Nanobody design against a SmpA/OmlA domain lipoprotein

The target was a lipoprotein SmpA/OmlA domain-containing protein from Pseudomonadota.

Target sequence: MPGKVLKASAAAILSISLAGCAMEAYDSKARSDAMSWIGEPIAKVIKRFGQPESVSGDAAKKKYVWKEYENYSNDYTYTYYEQGHGSTPNSTVLNQKTGTGNQSGYYTCIYVFYADASGTVVDATAKGECR

Starting nanobody, numbered sequentially: QVQLVESGGGVVQAGGSLRLSCAASGSTSNLGSMAWYRQAPGNVRRLVAAIRRLGDSTNYEDSVRGRFTISRDNAENTVSLQMNSLKPEDTAIYYCNVKTRITPSSSSKDSWGQGTQVTVSS

Every structure, and every gain, loss or lack of change in binding, was estimated by computation rather than measured.

1. All told, the p.Ile102Val variant was predicted to bind about as well as the starting design, which remained the current lead. In CDR3, Ile102 had rested against target Tyr69 and Glu70 and shared a backbone hydrogen bond with Tyr69. The shorter valine lost that bond but kept both contacts and added target Asn71, suggesting that isoleucine's extra carbon mattered little.

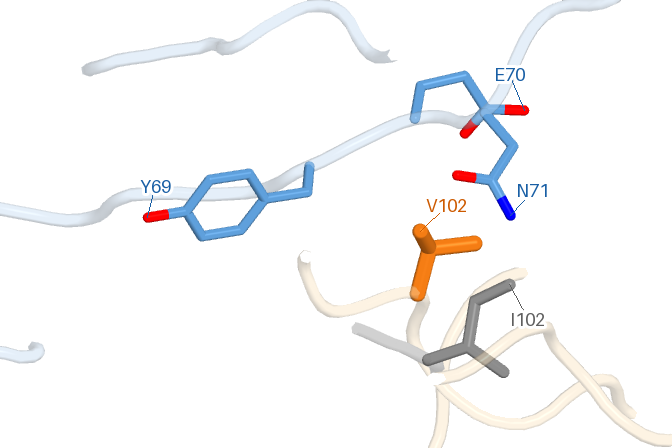
p.Ile102Val beside target Tyr69, Glu70 and Asn71, with the old side chain gray, the new one orange and target residues blue. Each close-up shows one of several predicted models, with close polar atoms joined by dashes; the text goes by what most predictions agree on, which may be fewer bonds.

2. Adding p.Arg52His/p.Gly55Asp to the binder was expected to weaken binding, and both changes were dropped. In CDR2, Arg52 had lain against target Tyr107 and hydrogen-bonded to the Glu129 backbone, while Gly55 had grazed target Arg48, Phe49, Tyr111 and Cys130. The variant could not be placed reliably on the target. Histidine's shorter reach or crowding by aspartate might have been responsible.

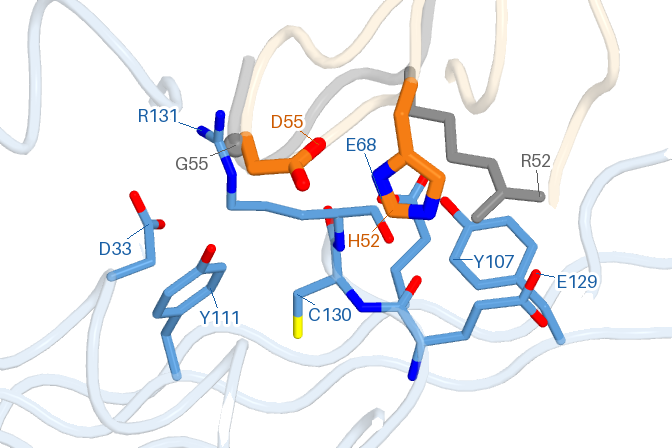
p.Arg52His/p.Gly55Asp laid onto the earlier pose, near target Tyr107, Tyr111, Glu129 and Cys130.

3. With p.Ser108Thr, the binder was expected to bind about as tightly, so the current lead stood. Ser108 in CDR3 had hydrogen-bonded to the backbone of target Asn71, whereas threonine leaned against target Glu70. This looked like an even trade of modest contacts.

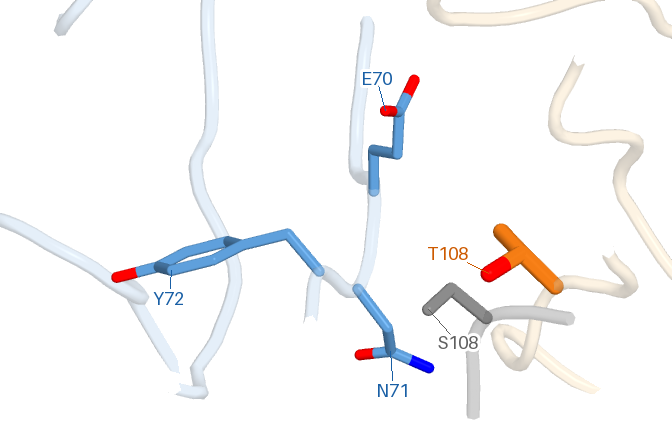
p.Ser108Thr beside target Glu70, Asn71 and Tyr72.

4. The p.Ser33Gly/p.Arg52Gly variant was computed to bind more weakly overall and was set aside. Ser33 in CDR1 had hydrogen-bonded to target Glu70 through both backbone and side chain, and Arg52 had reached target Tyr107 and Glu129. No dependable pose emerged. Glycine removed both side chains and may have loosened the loops, but the two changes could not be judged separately.

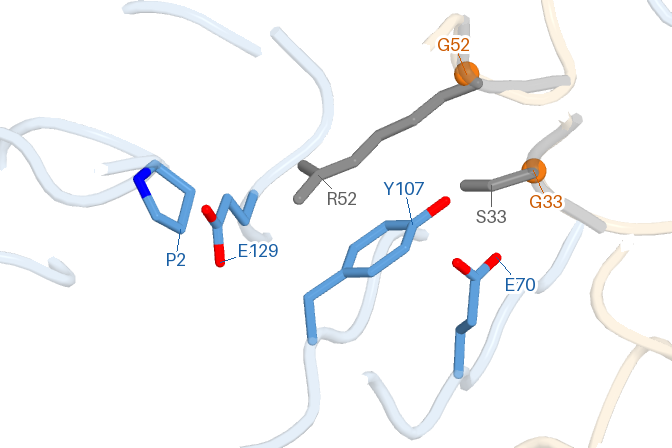
p.Ser33Gly/p.Arg52Gly laid onto the earlier pose, near target Glu70, Tyr107 and Glu129.

5. Adding p.Ser29Tyr made predicted binding tighter, and this variant became the current lead. Neither residue at this CDR1 position held a lasting contact with the target, so direct contacts did not explain the gain. Elsewhere, binder Arg52 gained a salt bridge to target Glu70, and the backbones of binder Arg52 and Arg53 bonded to target Arg48, while some contacts with target Lys67 and Glu70 disappeared. Tyrosine may have acted indirectly, through loop shape.

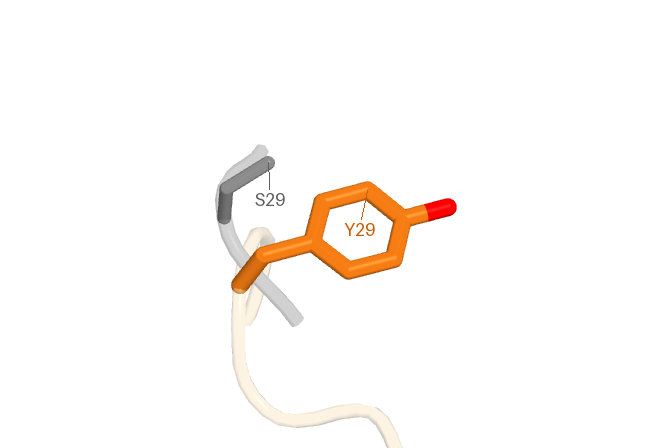
p.Ser29Tyr, with no target residue close enough to draw.

6. With p.Asp56Gly/p.Ser108Asn, the binder was expected to bind more tightly, and both changes were carried forward. Asp56 in CDR2 had formed a salt bridge with target Arg48 in the starting design, but in the current lead its backbone bonded to target Asp33, bringing like charges together. Glycine removed that charge and only brushed Arg48. Binder residue 108, by then without a stable contact, met target Glu70 as asparagine. The pose shifted, and binder Arg53 bonded to target Lys67 and Glu68 in place of Arg48. Relief of repulsion was a plausible cause, although neither change was tested alone.

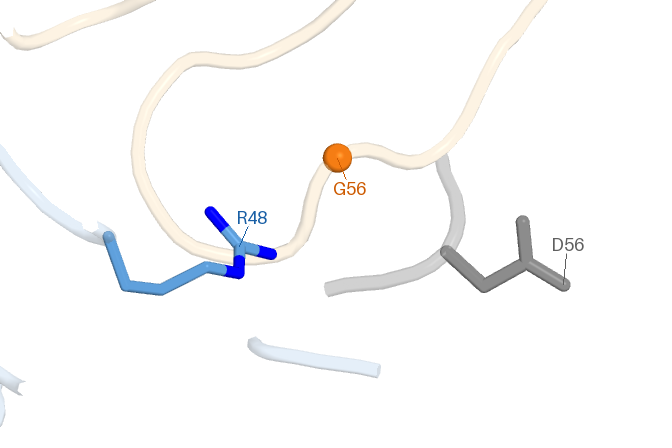
p.Asp56Gly near target Arg48, with the old binder laid onto the new pose.

7. All told, the p.Gly56Val variant was predicted to bind far more weakly, and glycine was retained. Valine pressed against target Arg131, where glycine had only skimmed target Arg48. The new contact did not account for the loss. One possibility was that this CDR2 turn needed a backbone shape that is easy for glycine, accessible to aspartate and difficult for beta-branched valine.

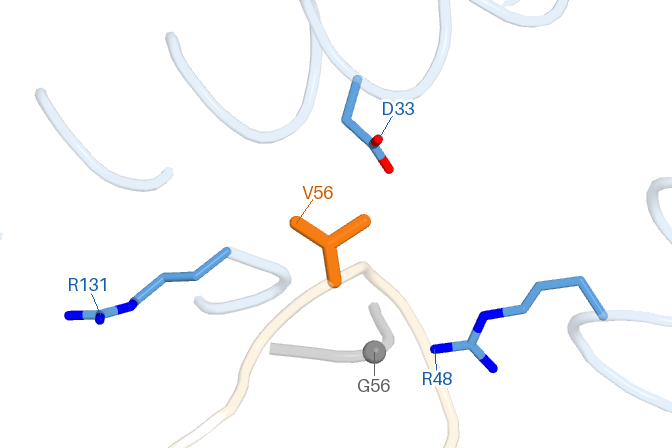
p.Gly56Val near target Asp33, Arg48 and Arg131, with the old binder laid onto the new pose.

8. Introducing p.Ser33Lys/p.Asn108Ile weakened modelled binding, so the current lead was kept. Lysine replaced serine's hydrogen bond to target Glu70 with packing and a salt bridge, and binder residue 108 moved from target Glu70 to Asn71. Binder Arg52 also left target Tyr107 for a salt bridge with Glu129. A long lysine may have disturbed its neighbours, though isoleucine could have contributed. New salt bridges did not guarantee a better design.

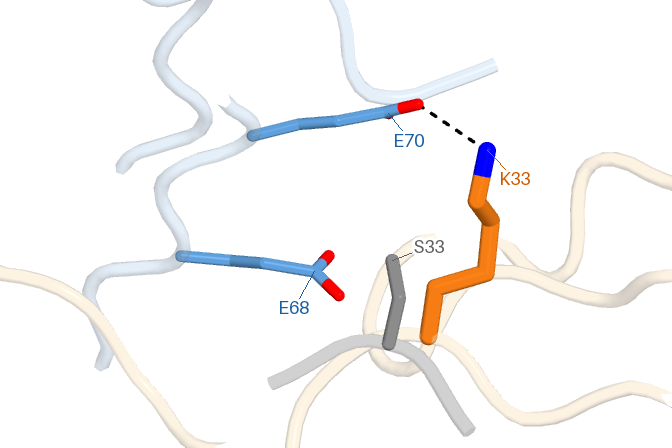
p.Ser33Lys beside target Glu68 and Glu70.

9. With p.Arg53Ala/p.Pro104Gln, the binder was expected to bind much less tightly, and the pair was discarded. Arg53 in CDR2 had hydrogen-bonded to the backbones of target Phe49 and Lys67; alanine kept only the bond from its own backbone to target Glu68. Pro104 in CDR3 had sat against target Tyr69, with a backbone bond to target Tyr106, whereas glutamine scarcely reached Tyr69. Either loss could have been costly.

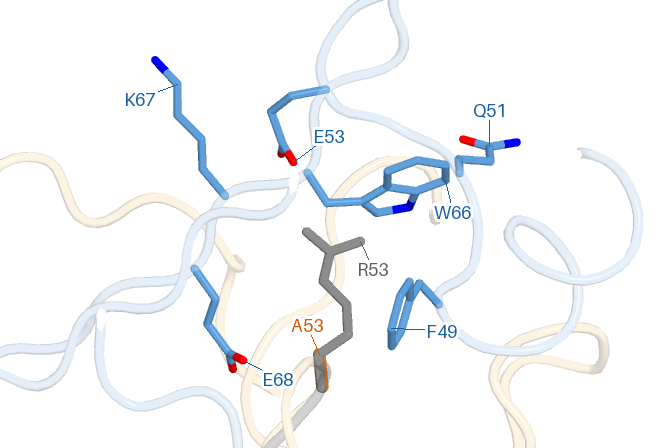
p.Arg53Ala among target Phe49, Glu53, Trp66, Lys67 and Glu68.

10. On balance, the p.Asn108Arg variant was predicted to bind no differently, and asparagine stayed. Asparagine had simply touched target Glu70, while arginine formed salt bridges with both Glu68 and Glu70. However, the pose moved, binder Arg52 lost its bridge to Glu70, and binder Arg53 and Leu54 lost backbone bonds to Glu68. The new arginine seemed to compete for acidic partners that were already engaged.

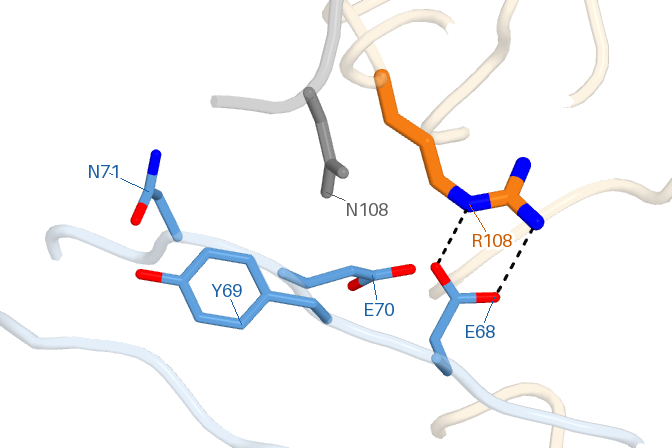
p.Asn108Arg beside target Glu68, Tyr69, Glu70 and Asn71.

11. Adding p.Arg101Lys/p.Ile102Asn was expected to tighten binding, and this variant became the current lead. Arg101 in CDR3 had formed a salt bridge with target Glu53 and touched Tyr69. Lysine gave up the bridge and lay along target Tyr69, Glu70 and Tyr106. Binder Ile102 had by then no persistent contact, and asparagine only grazed Tyr69. Lysine's flexible chain may have suited the aromatic surface, or a polar residue may have suited the exposed position 102; their contributions were not separated.

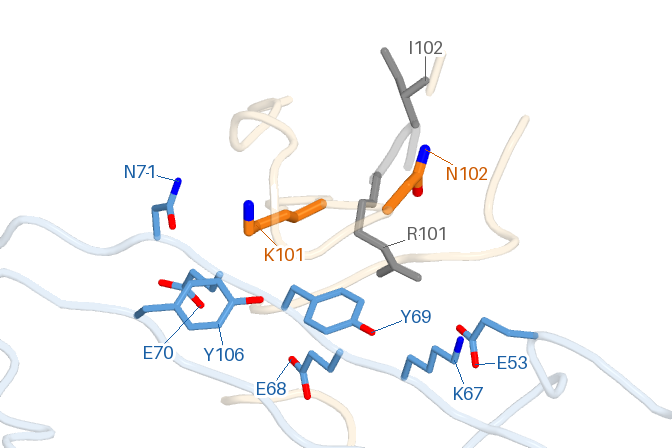
p.Arg101Lys/p.Ile102Asn near target Glu53, Tyr69, Glu70 and Tyr106.

12. With p.Ser33Tyr, predicted binding was far weaker, and the change was rejected. Ser33 had bonded to target Glu70 through its hydroxyl and to Glu68 through its backbone. The tyrosine variant yielded no trustworthy pose, probably because its ring was too bulky. Together with the glycine and lysine variants, this suggested a preference for a small hydrogen-bonding side chain.

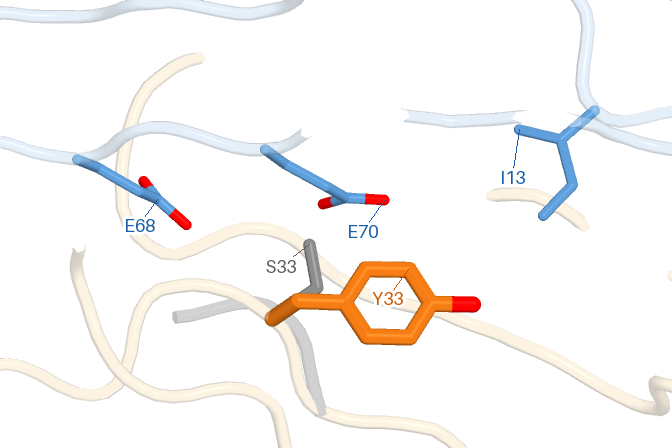
p.Ser33Tyr laid onto the earlier pose, near target Glu68 and Glu70.

13. All told, the p.Ser106Gly/p.Lys109Arg variant was computed to bind about equally well and was not adopted. In CDR3, Ser106 had hardly reached target Asn71, while glycine made a backbone hydrogen bond to it. Neither lysine nor arginine at binder position 109 engaged the target consistently. Binder Pro104 gained a backbone bond to target Tyr106 and binder Gly55 lost one to target Cys130, so small effects may have cancelled.

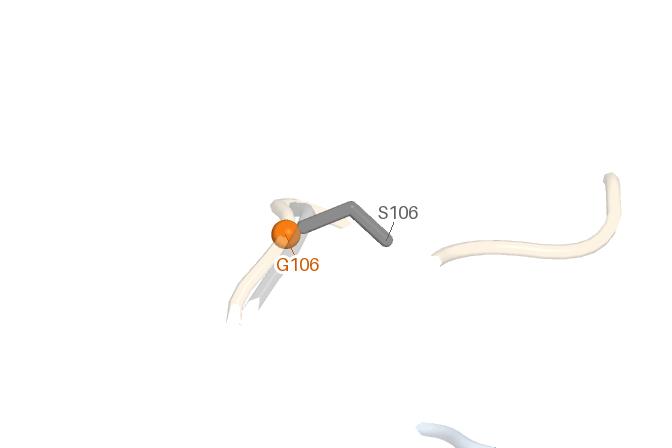
p.Ser106Gly, with no target residue close enough to draw.

14. Introducing p.Leu54Ile/p.Asn59Tyr greatly weakened predicted binding, leaving the current lead in place. Leu54 in CDR2 had nestled among target Phe49, Trp66, Lys67, Glu68, Cys109 and Tyr111. Isoleucine kept these neighbours and the backbone bond to Glu68, but lost the one to target Arg48. The bond from binder Gly55 to target Cys130 also vanished, as did binder Lys101's contacts with target Tyr69 and Glu70. Binder residue 59 had no regular target contact before or after. Branching nearer the backbone may have spoiled the pocket fit, although an indirect effect of tyrosine remained possible.

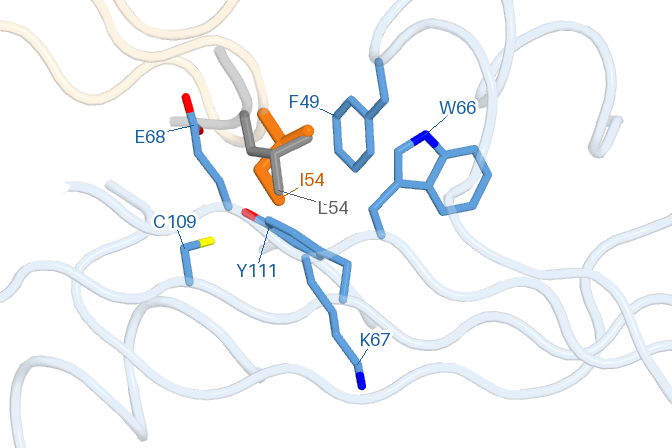
p.Leu54Ile among target Phe49, Trp66, Lys67, Glu68, Cys109 and Tyr111.

15. With p.Arg53Gln, the binder was expected to bind much less tightly, so arginine was retained. Glutamine preserved the hydrogen bonds to target Phe49 and Glu68 but could not keep arginine's salt bridge to target Glu53. The pose shifted, and binder Gly55, Lys99 and Lys101 lost contacts. This single change suggested that arginine's charge and reach mattered, consistent with the alanine variant in step 9.

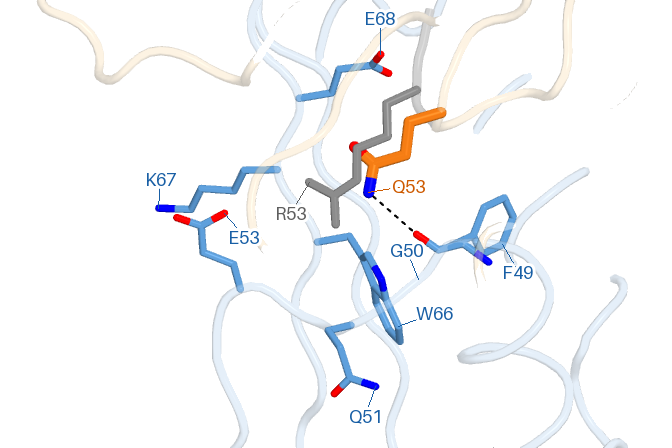
p.Arg53Gln among target Phe49, Glu53, Trp66, Lys67 and Glu68.

16. Overall, the p.Asn59Asp/p.Pro104Gly variant was predicted to bind far more weakly and was not kept. Asn59 in CDR2 had stood clear of the target, and aspartate only brushed target Pro2 and Lys4. Glycine lost proline's contact with target Tyr69, the pose moved, and binder Arg52 lost its salt bridge to target Glu70. As in step 9, removing proline's rigid ring may have loosened CDR3, but the accompanying change again prevented a firm assignment.

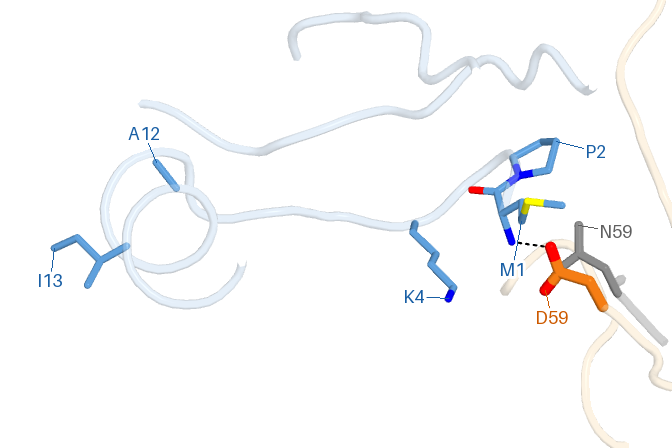
p.Asn59Asp near target Met1, Pro2 and Lys4.

The best design came from step 11 and carried p.Ser29Tyr/p.Asp56Gly/p.Arg101Lys/p.Ile102Asn/p.Ser108Asn. It was predicted to bind far better than the starting nanobody, with moderate confidence in the modelled interface.

Final sequence: QVQLVESGGGVVQAGGSLRLSCAASGSTYNLGSMAWYRQAPGNVRRLVAAIRRLGGSTNYEDSVRGRFTISRDNAENTVSLQMNSLKPEDTAIYYCNVKTKNTPSSSNKDSWGQGTQVTVSS

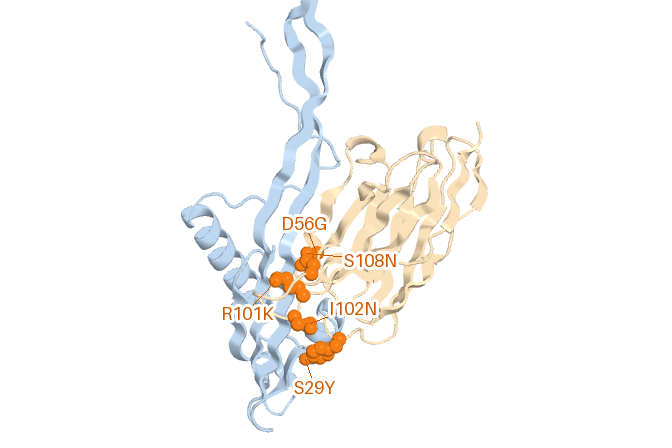
The final complex, with the target pale blue, the binder pale orange and side chains that differ from the start as orange spheres.

The predictions favored an interface centred on CDR2. Binder Leu54 filled the hydrophobic pocket lined by target Phe49, Trp66, Cys109 and Tyr111. Long, positive side chains at binder positions 52 and 53 paired with target Glu70 and Glu53, respectively, while glycines suited positions 55 and 56. Around target Glu68 to Asn71, the models favored a small hydrogen-bonding serine at binder position 33, with Lys101 and Pro104 against target Tyr69. Binder Tyr29 helped without a steady contact, and position 108 tolerated several polar side chains.

The clearest things to avoid, according to the predictions, were a bulky ring at binder position 33, valine at 56 and loss of arginine at 53. Replacing binder Arg52, Leu54, Gly55 or Pro104 also looked unfavorable, though only in paired changes. Extra positive charge aimed at target Glu68 and Glu70 brought no predicted benefit.